# Nanobody recognition of a helical surface on FlaI

The binder, a nanobody, covers a mostly helical surface of the flagellar rod protein FlaI from Vibrio sp. 10N.286.49.B3, where nonpolar side chains lie among charged ones. Every structure and binding outcome here is computed, not measured.

Target sequence: MDELNQLRDLDHQLMTKLHQSEINSEEISVLVDTREQRLNSILSKLAQDPSLKSCPQWHEAVVRTKTLLELMESETQRAGQALVKYRHGNKSVQQYKKFL

Starting binder: QVQLVESGGGLVQPGGSLRLSCAASGFTLSGRLVNWYRQVPGQGLEWVTSIFSPTIILYADSVKGRFTVSRDNPKSTVSLQMNSLKPEDTGVYYCMASNPWDSADRHWGQGTQVTVSS

Backbone model:
């Protein structure tokens, strides 16, 4: 489950960037795009091997995803419109909701 | 001395109910995801449900609508109400507290047996 560990490391980077006093929306956009790529790979593997849904890393990832979405929504009010586009258009978040 | 301890298991008829409890001591459940797994005889661990907050609660499809998880952070407990029990719900139920941001911060309970049989 190296990809789930890689996703967790990326999520740490997002959390750190979103807690900075000034948010760089271009940095957030790059991290979100990278997150989408990783999550798409993980979801493809889950479709092929459903036993991966029993792994704690998966449920931890679902919680982090919802936490980051809520934080990005809250920070959109501080950082302006750039974050709204990426938060609402993020396919990774929509695909997680499919598996909830 | 960090512990998670499950309780409330037992023998019940199909259609019956049980309430499991998971109690933490030596650490806080605040900020942690609390998970329930079950070990079915002859199979691996199956994820059942997870609770992080009142708005972040996840259920496996096989238990949705029948099981309800809740938490009481001041008492350091999580409860699993299991209704409309079926024979396939038989197994050893484990709780596990994890930190979503730190995979080394996971604590497993020792398990409690649930048997659904006529």
């Amino acid at each position: 489950m190296d990809e789930l560990n890689q996703l967790r490391d990326l999520d740490h980077q997002l959390m750190t960037k979103l807690h900075q006093s000034e948010i760089n929306s271009e940095e957030i956009s790059v991290l979100v795009d990278t997150r989408e790529q990783r999550l798409n790979s993980i979801l493809s593997k889950l479709a092929q091997d459903p036993s991966l849904k029993s792994c704690p890393q998966w449920h931890e990832a679902v919680v982090r995803t919802k936490t980051l979405l809520e934080l990005m929504e809250s920070e959109t009010q501080r950082a302006g419109q750039a974050l709204v586009k990426y938060r609402h258009g993020n396919k990774s978040v929509q695909q997680y909701k499919k598996f909830l | 001395q960090v512990q998670l301890v499950e309780s409330g298991g037992g023998l019940v008829q199909p259609g019956g109910s049980l309430r499991l409890s998971c109690a933490a001591s030596g650490f806080t459940l605040s900020g942690r995801l609390v998970n329930w797994y079950r070990q079915v005889p002859g199979q691996g661990l199956e994820w059942v449900t997870s609770i992080f907050s009142p708005t972040i609660i996840l259920y496996a499809d096989s238990v949705k609508g029948r099981f309800t998880v809740s938490r009481d952070n001041p008492k350091s407990t999580v409860s699993l109400q299991m209704n409309s029990l079926k024979p396939e719900d038989t197994g050893v139920y484990y709780c596990m507290a994890s930190n979503p941001w730190d995979s080394a911060d996971r604590h497993w309970g020792q398990g409690t047996q649930v048997t659904v049989s006529s």

Numbering runs sequentially along each chain and follows no antibody scheme. The covered surface joins two stretches of the target, roughly R8 to M15 and S54 to E70. All substitutions are in the binder.

## 1. S to R at position 50

S50, in the binder's CDR2 loop, grazes target H59. The predicted outcome of arginine here is a large loss of binding relative to the starting design. No reliable bound arrangement emerges, perhaps because the long, charged side chain lacks room.

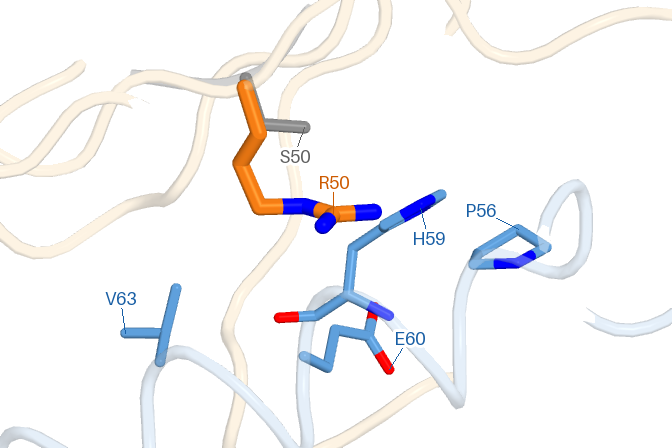
S to R at position 50, overlaid on the earlier design's pose, with the old side chain gray, the new one orange and target P56, H59, E60 and V63 blue. Only one of the repeated predictions is pictured each time, with dashes for its possible hydrogen bonds; the text follows the consensus of the predictions, so the two can differ.

## 2. P to V at position 100

P100, in CDR3, rests against target E60 and V63, and its backbone hydrogen-bonds to target R64. For the valine variant, predicted binding persists essentially unchanged. Valine keeps these interactions and also lies against R64, suggesting that another compact side chain can serve. Proline stays.

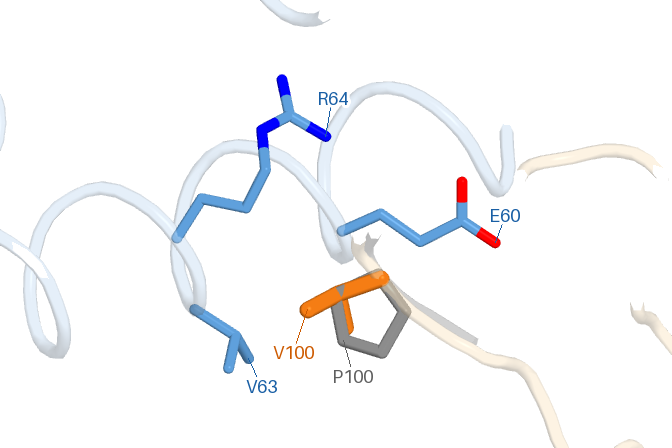
P to V at position 100, with target E60, V63 and R64.

## 3. S to G at position 103

S103, in CDR3, forms a hydrogen bond with target R8. Glycine here seems favorable to predicted binding, and this variant becomes the best design so far.

G103 only brushes R8, binder W101 loses its backbone hydrogen bond to target H12, and binder R106 comes near the like charge of R8. These changes do not explain the gain. Glycine may allow the loop a less strained conformation.

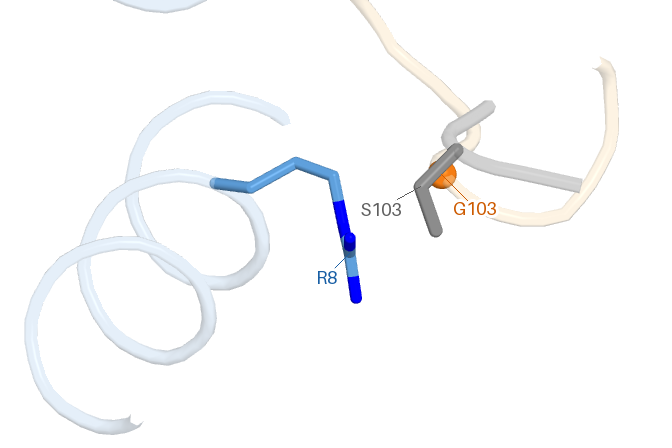
S to G at position 103, with target R8.

## 4. L to T at position 33

L33, in CDR1, lies against target E60 and V63. For modelled binding, threonine is neutral, and leucine is kept. T33 scarcely reaches V63, but binder T55 gains a hydrogen bond to target E70, and binder I56 meets target T67 and E70. These additions may offset the lost packing.

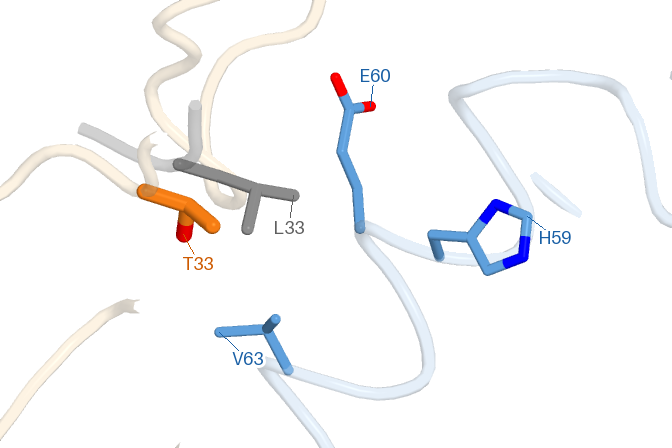
L to T at position 33, with target H59, E60 and V63.

## 5. R to K at position 106

R106, in CDR3, forms a salt bridge with target E60, leans on target P56 and sits near target R8. Lysine is predicted to reduce affinity.

K106 makes only marginal contact with E60. Binder M96 also leaves P56, and binder L58 trades target V62 for H59. Positive charge alone appears insufficient: arginine's longer reach and flat guanidinium group probably let it engage E60 and P56 together.

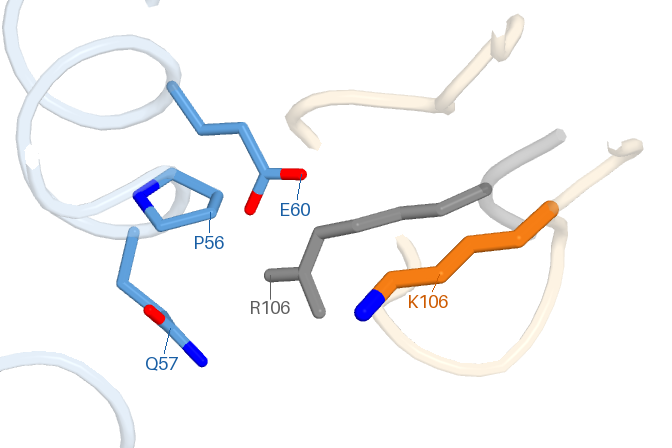
R to K at position 106, with target P56, Q57 and E60.

## 6. L to W at position 33

Tryptophan replaces the leucine that touches target E60 and V63. The computed outcome is a large loss of binding. The variant has no dependable placement on the target, plausibly because the rigid indole ring is too big for this site.

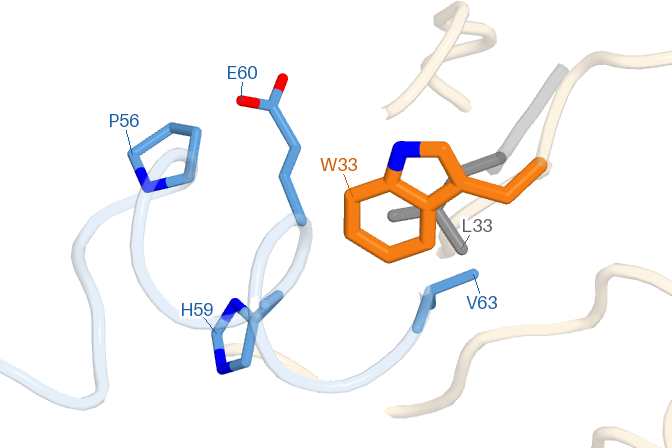
L to W at position 33, with target P56, H59, E60 and V63.

## 7. R to L at position 106

Leucine replaces the arginine that pairs with target E60 and rests on target P56. For this variant, predicted binding deteriorates sharply. L106 holds no lasting contact with the target. A short hydrocarbon side chain offers the carboxylate neither charge nor hydrogen bonds, which probably accounts for the loss.

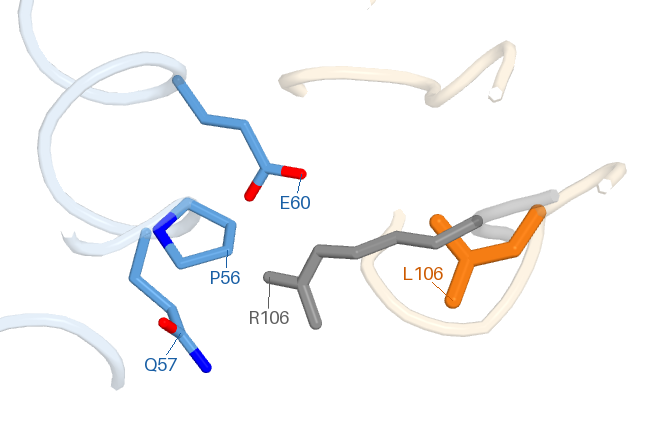
R to L at position 106, with target P56, Q57 and E60.

## 8. L to V at position 58

In the best design so far, L58 of CDR2 contacts target V62. Valine here appears unfavorable to modelled binding. V58 has no persistent partner, although binder S98 gains packing against target E60. Being one carbon shorter, valine probably cannot reach the nonpolar surface that leucine covers.

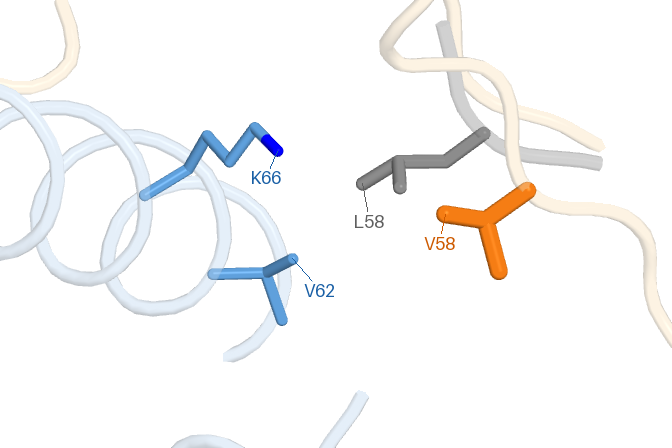
L to V at position 58, with target V62 and K66.

## 9. L to V at position 33

Valine shortens the side chain that meets target E60 and V63. For predicted binding, the substitution is neutral, and it is not carried forward. V33 retains only V63, while binder I56 also reaches V63 and binder T55 hydrogen-bonds to target E70. As with threonine, CDR2 may compensate for a smaller residue.

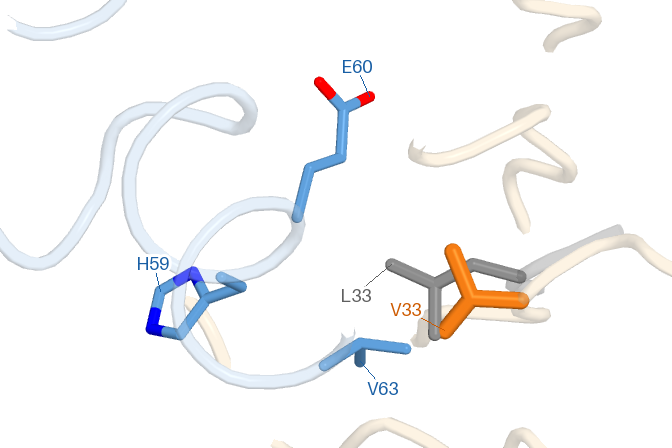
L to V at position 33, with target H59, E60 and V63.

## 10. W to Y at position 101

W101, in CDR3, spans both target stretches, touching D11, H12, M15, R64, T67 and L68. Tyrosine is computed to be affinity-neutral, so tryptophan remains.

Y101 keeps all these partners except T67 and L68, and binder P100 loses target V63. Meanwhile, binder I56 picks up V63 and T67, and binder L58 reaches target K66. A smaller aromatic ring seems adequate, perhaps helped by this redistribution.

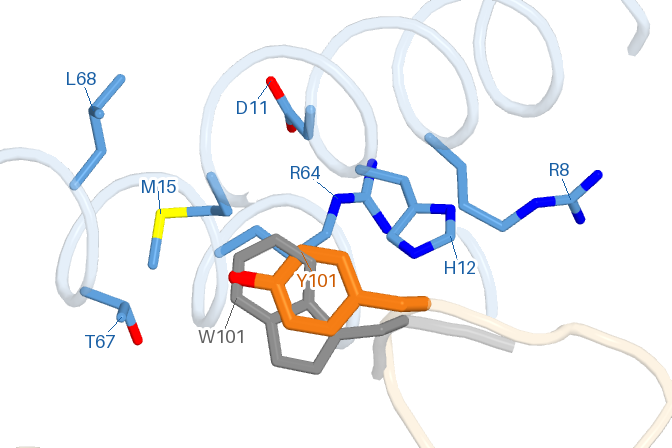
W to Y at position 101, with target R8, D11, H12, M15, R64, T67 and L68.

## 11. S to A at position 50

Alanine removes the hydroxyl from the serine that lightly touches target H59. The predicted outcome is no real change in binding, and serine stays. A50 makes no consistent contact, and the binder shifts on the target. Taken with the arginine result, this suggests that small size matters more than the hydroxyl.

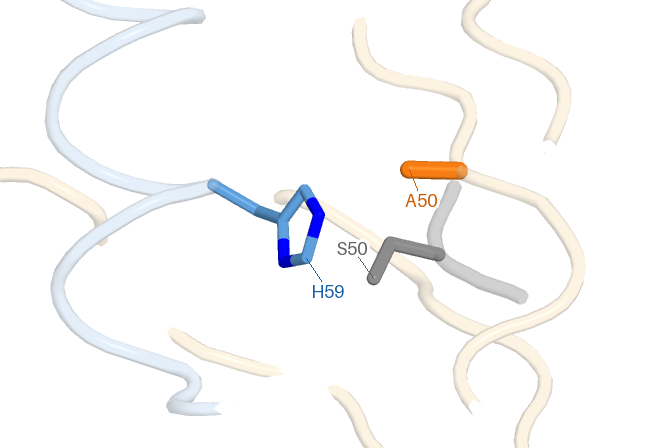
S to A at position 50, with target H59.

## 12. P to W at position 100

Binder P100 sits against target E60 and V63, with a backbone hydrogen bond to target R64. For the tryptophan variant, binding is expected to deteriorate greatly.

W100 touches the same residues but loses the hydrogen bond. Binder W101 parts from target T67 and L68, although binder I56 and L58 gain contacts. Since valine preserves the bond and is tolerated, tryptophan's bulk probably disturbs the seating of the loop.

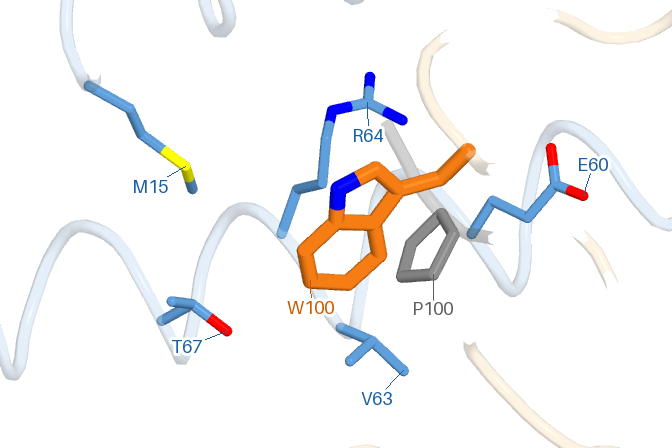
P to W at position 100, with target M15, E60, V63, R64 and T67.

## 13. R to Q at position 106

Glutamine puts an uncharged amide where arginine engages target P56 and E60. Placed in the best design so far, it seems unfavorable to predicted binding. Q106 only skims E60. Like lysine, it keeps a trace of contact that leucine lacks, which may explain why both polar replacements cost less.

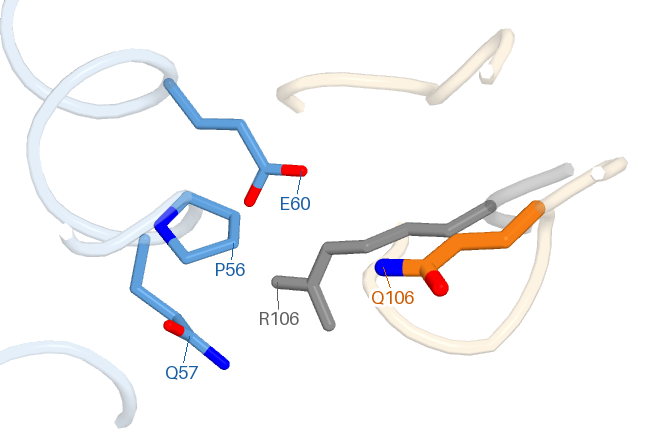
R to Q at position 106, with target P56, Q57 and E60.

## 14. G to N at position 103

Binder G103 makes glancing contact with target R8. For computed binding, asparagine is detrimental. N103 forms a hydrogen bond to target N5, and binder R106 is no longer close to R8, so the contacts do not account for the loss. Glycine outperforms both serine and asparagine, which suggests a preference for backbone freedom or minimal bulk.

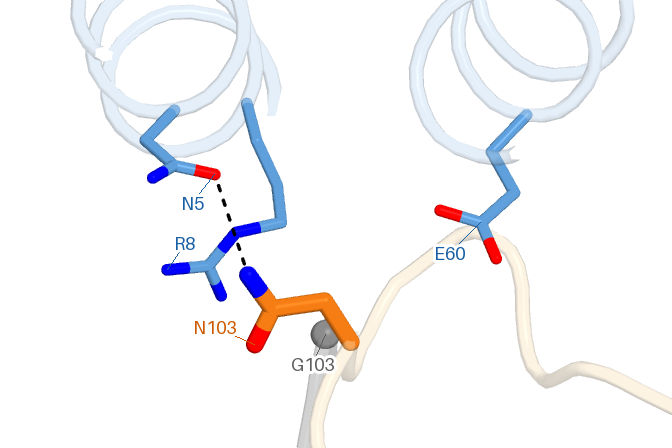
G to N at position 103, with target N5, R8 and E60.

## 15. F to N at position 52

F52, in CDR2, rests on target V63. Asparagine is predicted to be an affinity-neutral change and is not adopted. N52 still touches V63, while binder P100 loses that contact and binder I56 gains target V63, T67 and E70. An aromatic ring is apparently not essential here.

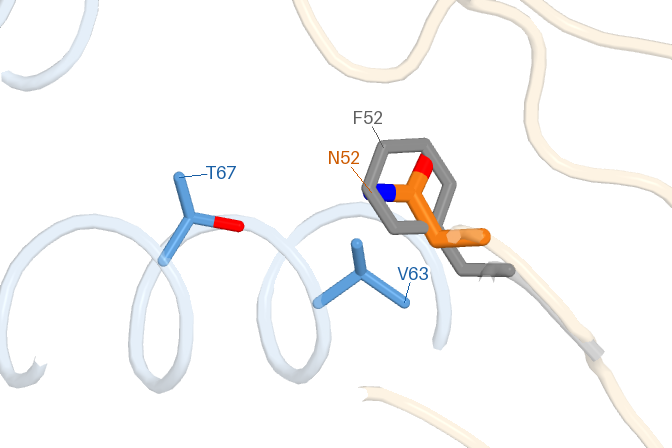
F to N at position 52, with target V63 and T67.

## 16. L to F at position 33

Phenylalanine replaces the leucine lying against target E60 and V63. The modelled outcome is a loss of binding.

F33 keeps both partners and adds target H59. In the binder's framework, Y37 meets target P56 and L45 makes a backbone hydrogen bond to target S54. Added contacts do not explain a loss, but the series suggests crowding: threonine and valine are tolerated, phenylalanine is costly, and tryptophan more so.

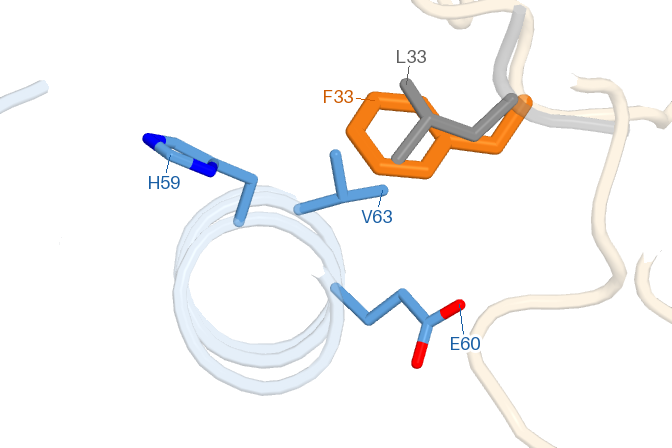
L to F at position 33, with target H59, E60 and V63.

## 17. F to Y at position 52

Tyrosine adds a hydroxyl to the ring that contacts target V63. For this variant, predicted binding improves, and the substitution is kept.

Y52 still rests on V63. Binder T55 gains a hydrogen bond to target E70, and binder I56 settles against target V63 and T67. Better seating of CDR2 may contribute, but these contacts also appear in neutral variants and cannot alone explain the gain.

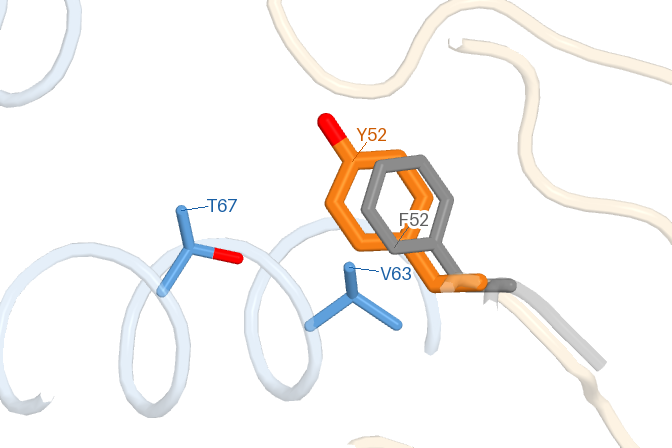
F to Y at position 52, with target V63 and T67.

## The resulting design

The best design overall carries S to G at position 103 and F to Y at position 52. Its predicted binding is far better than that of the starting design, and its interface is modelled with moderate confidence.

Final binder: QVQLVESGGGLVQPGGSLRLSCAASGFTLSGRLVNWYRQVPGQGLEWVTSIYSPTIILYADSVKGRFTVSRDNPKSTVSLQMNSLKPEDTGVYYCMASNPWDGADRHWGQGTQVTVSS

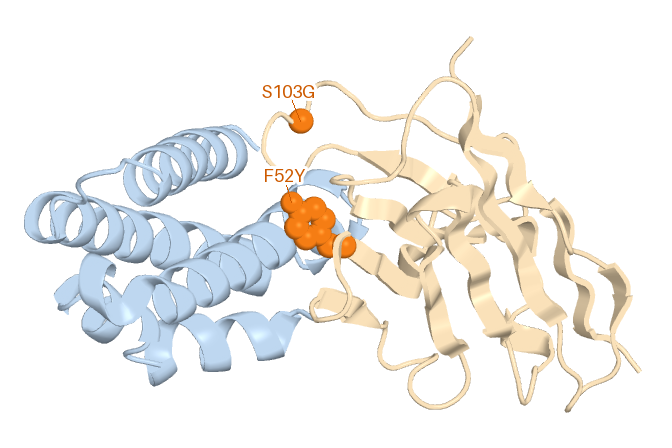
The final complex, with the target pale blue, the binder pale orange and the side chains that differ from the start as orange spheres.

## What this surface asks of a binder

The predictions favor a CDR3 that spans both target stretches. Position 106 calls for arginine, paired with target E60 and resting on target P56; even lysine falls short. Position 101 accepts tryptophan or tyrosine against target M15 and R64. Position 100 suits a compact proline or valine that preserves the backbone hydrogen bond to R64, and position 103 does best with glycine.

Around target V62 and V63, the predictions favor tyrosine at binder position 52, the reach of leucine at 58, leucine or a somewhat smaller residue at 33, and a small residue at 50. They argue against aromatic rings at 33, arginine at 50, tryptophan at 100 and shortening to valine at 58. An extra contact or hydrogen bond is not in itself a sign of better predicted binding.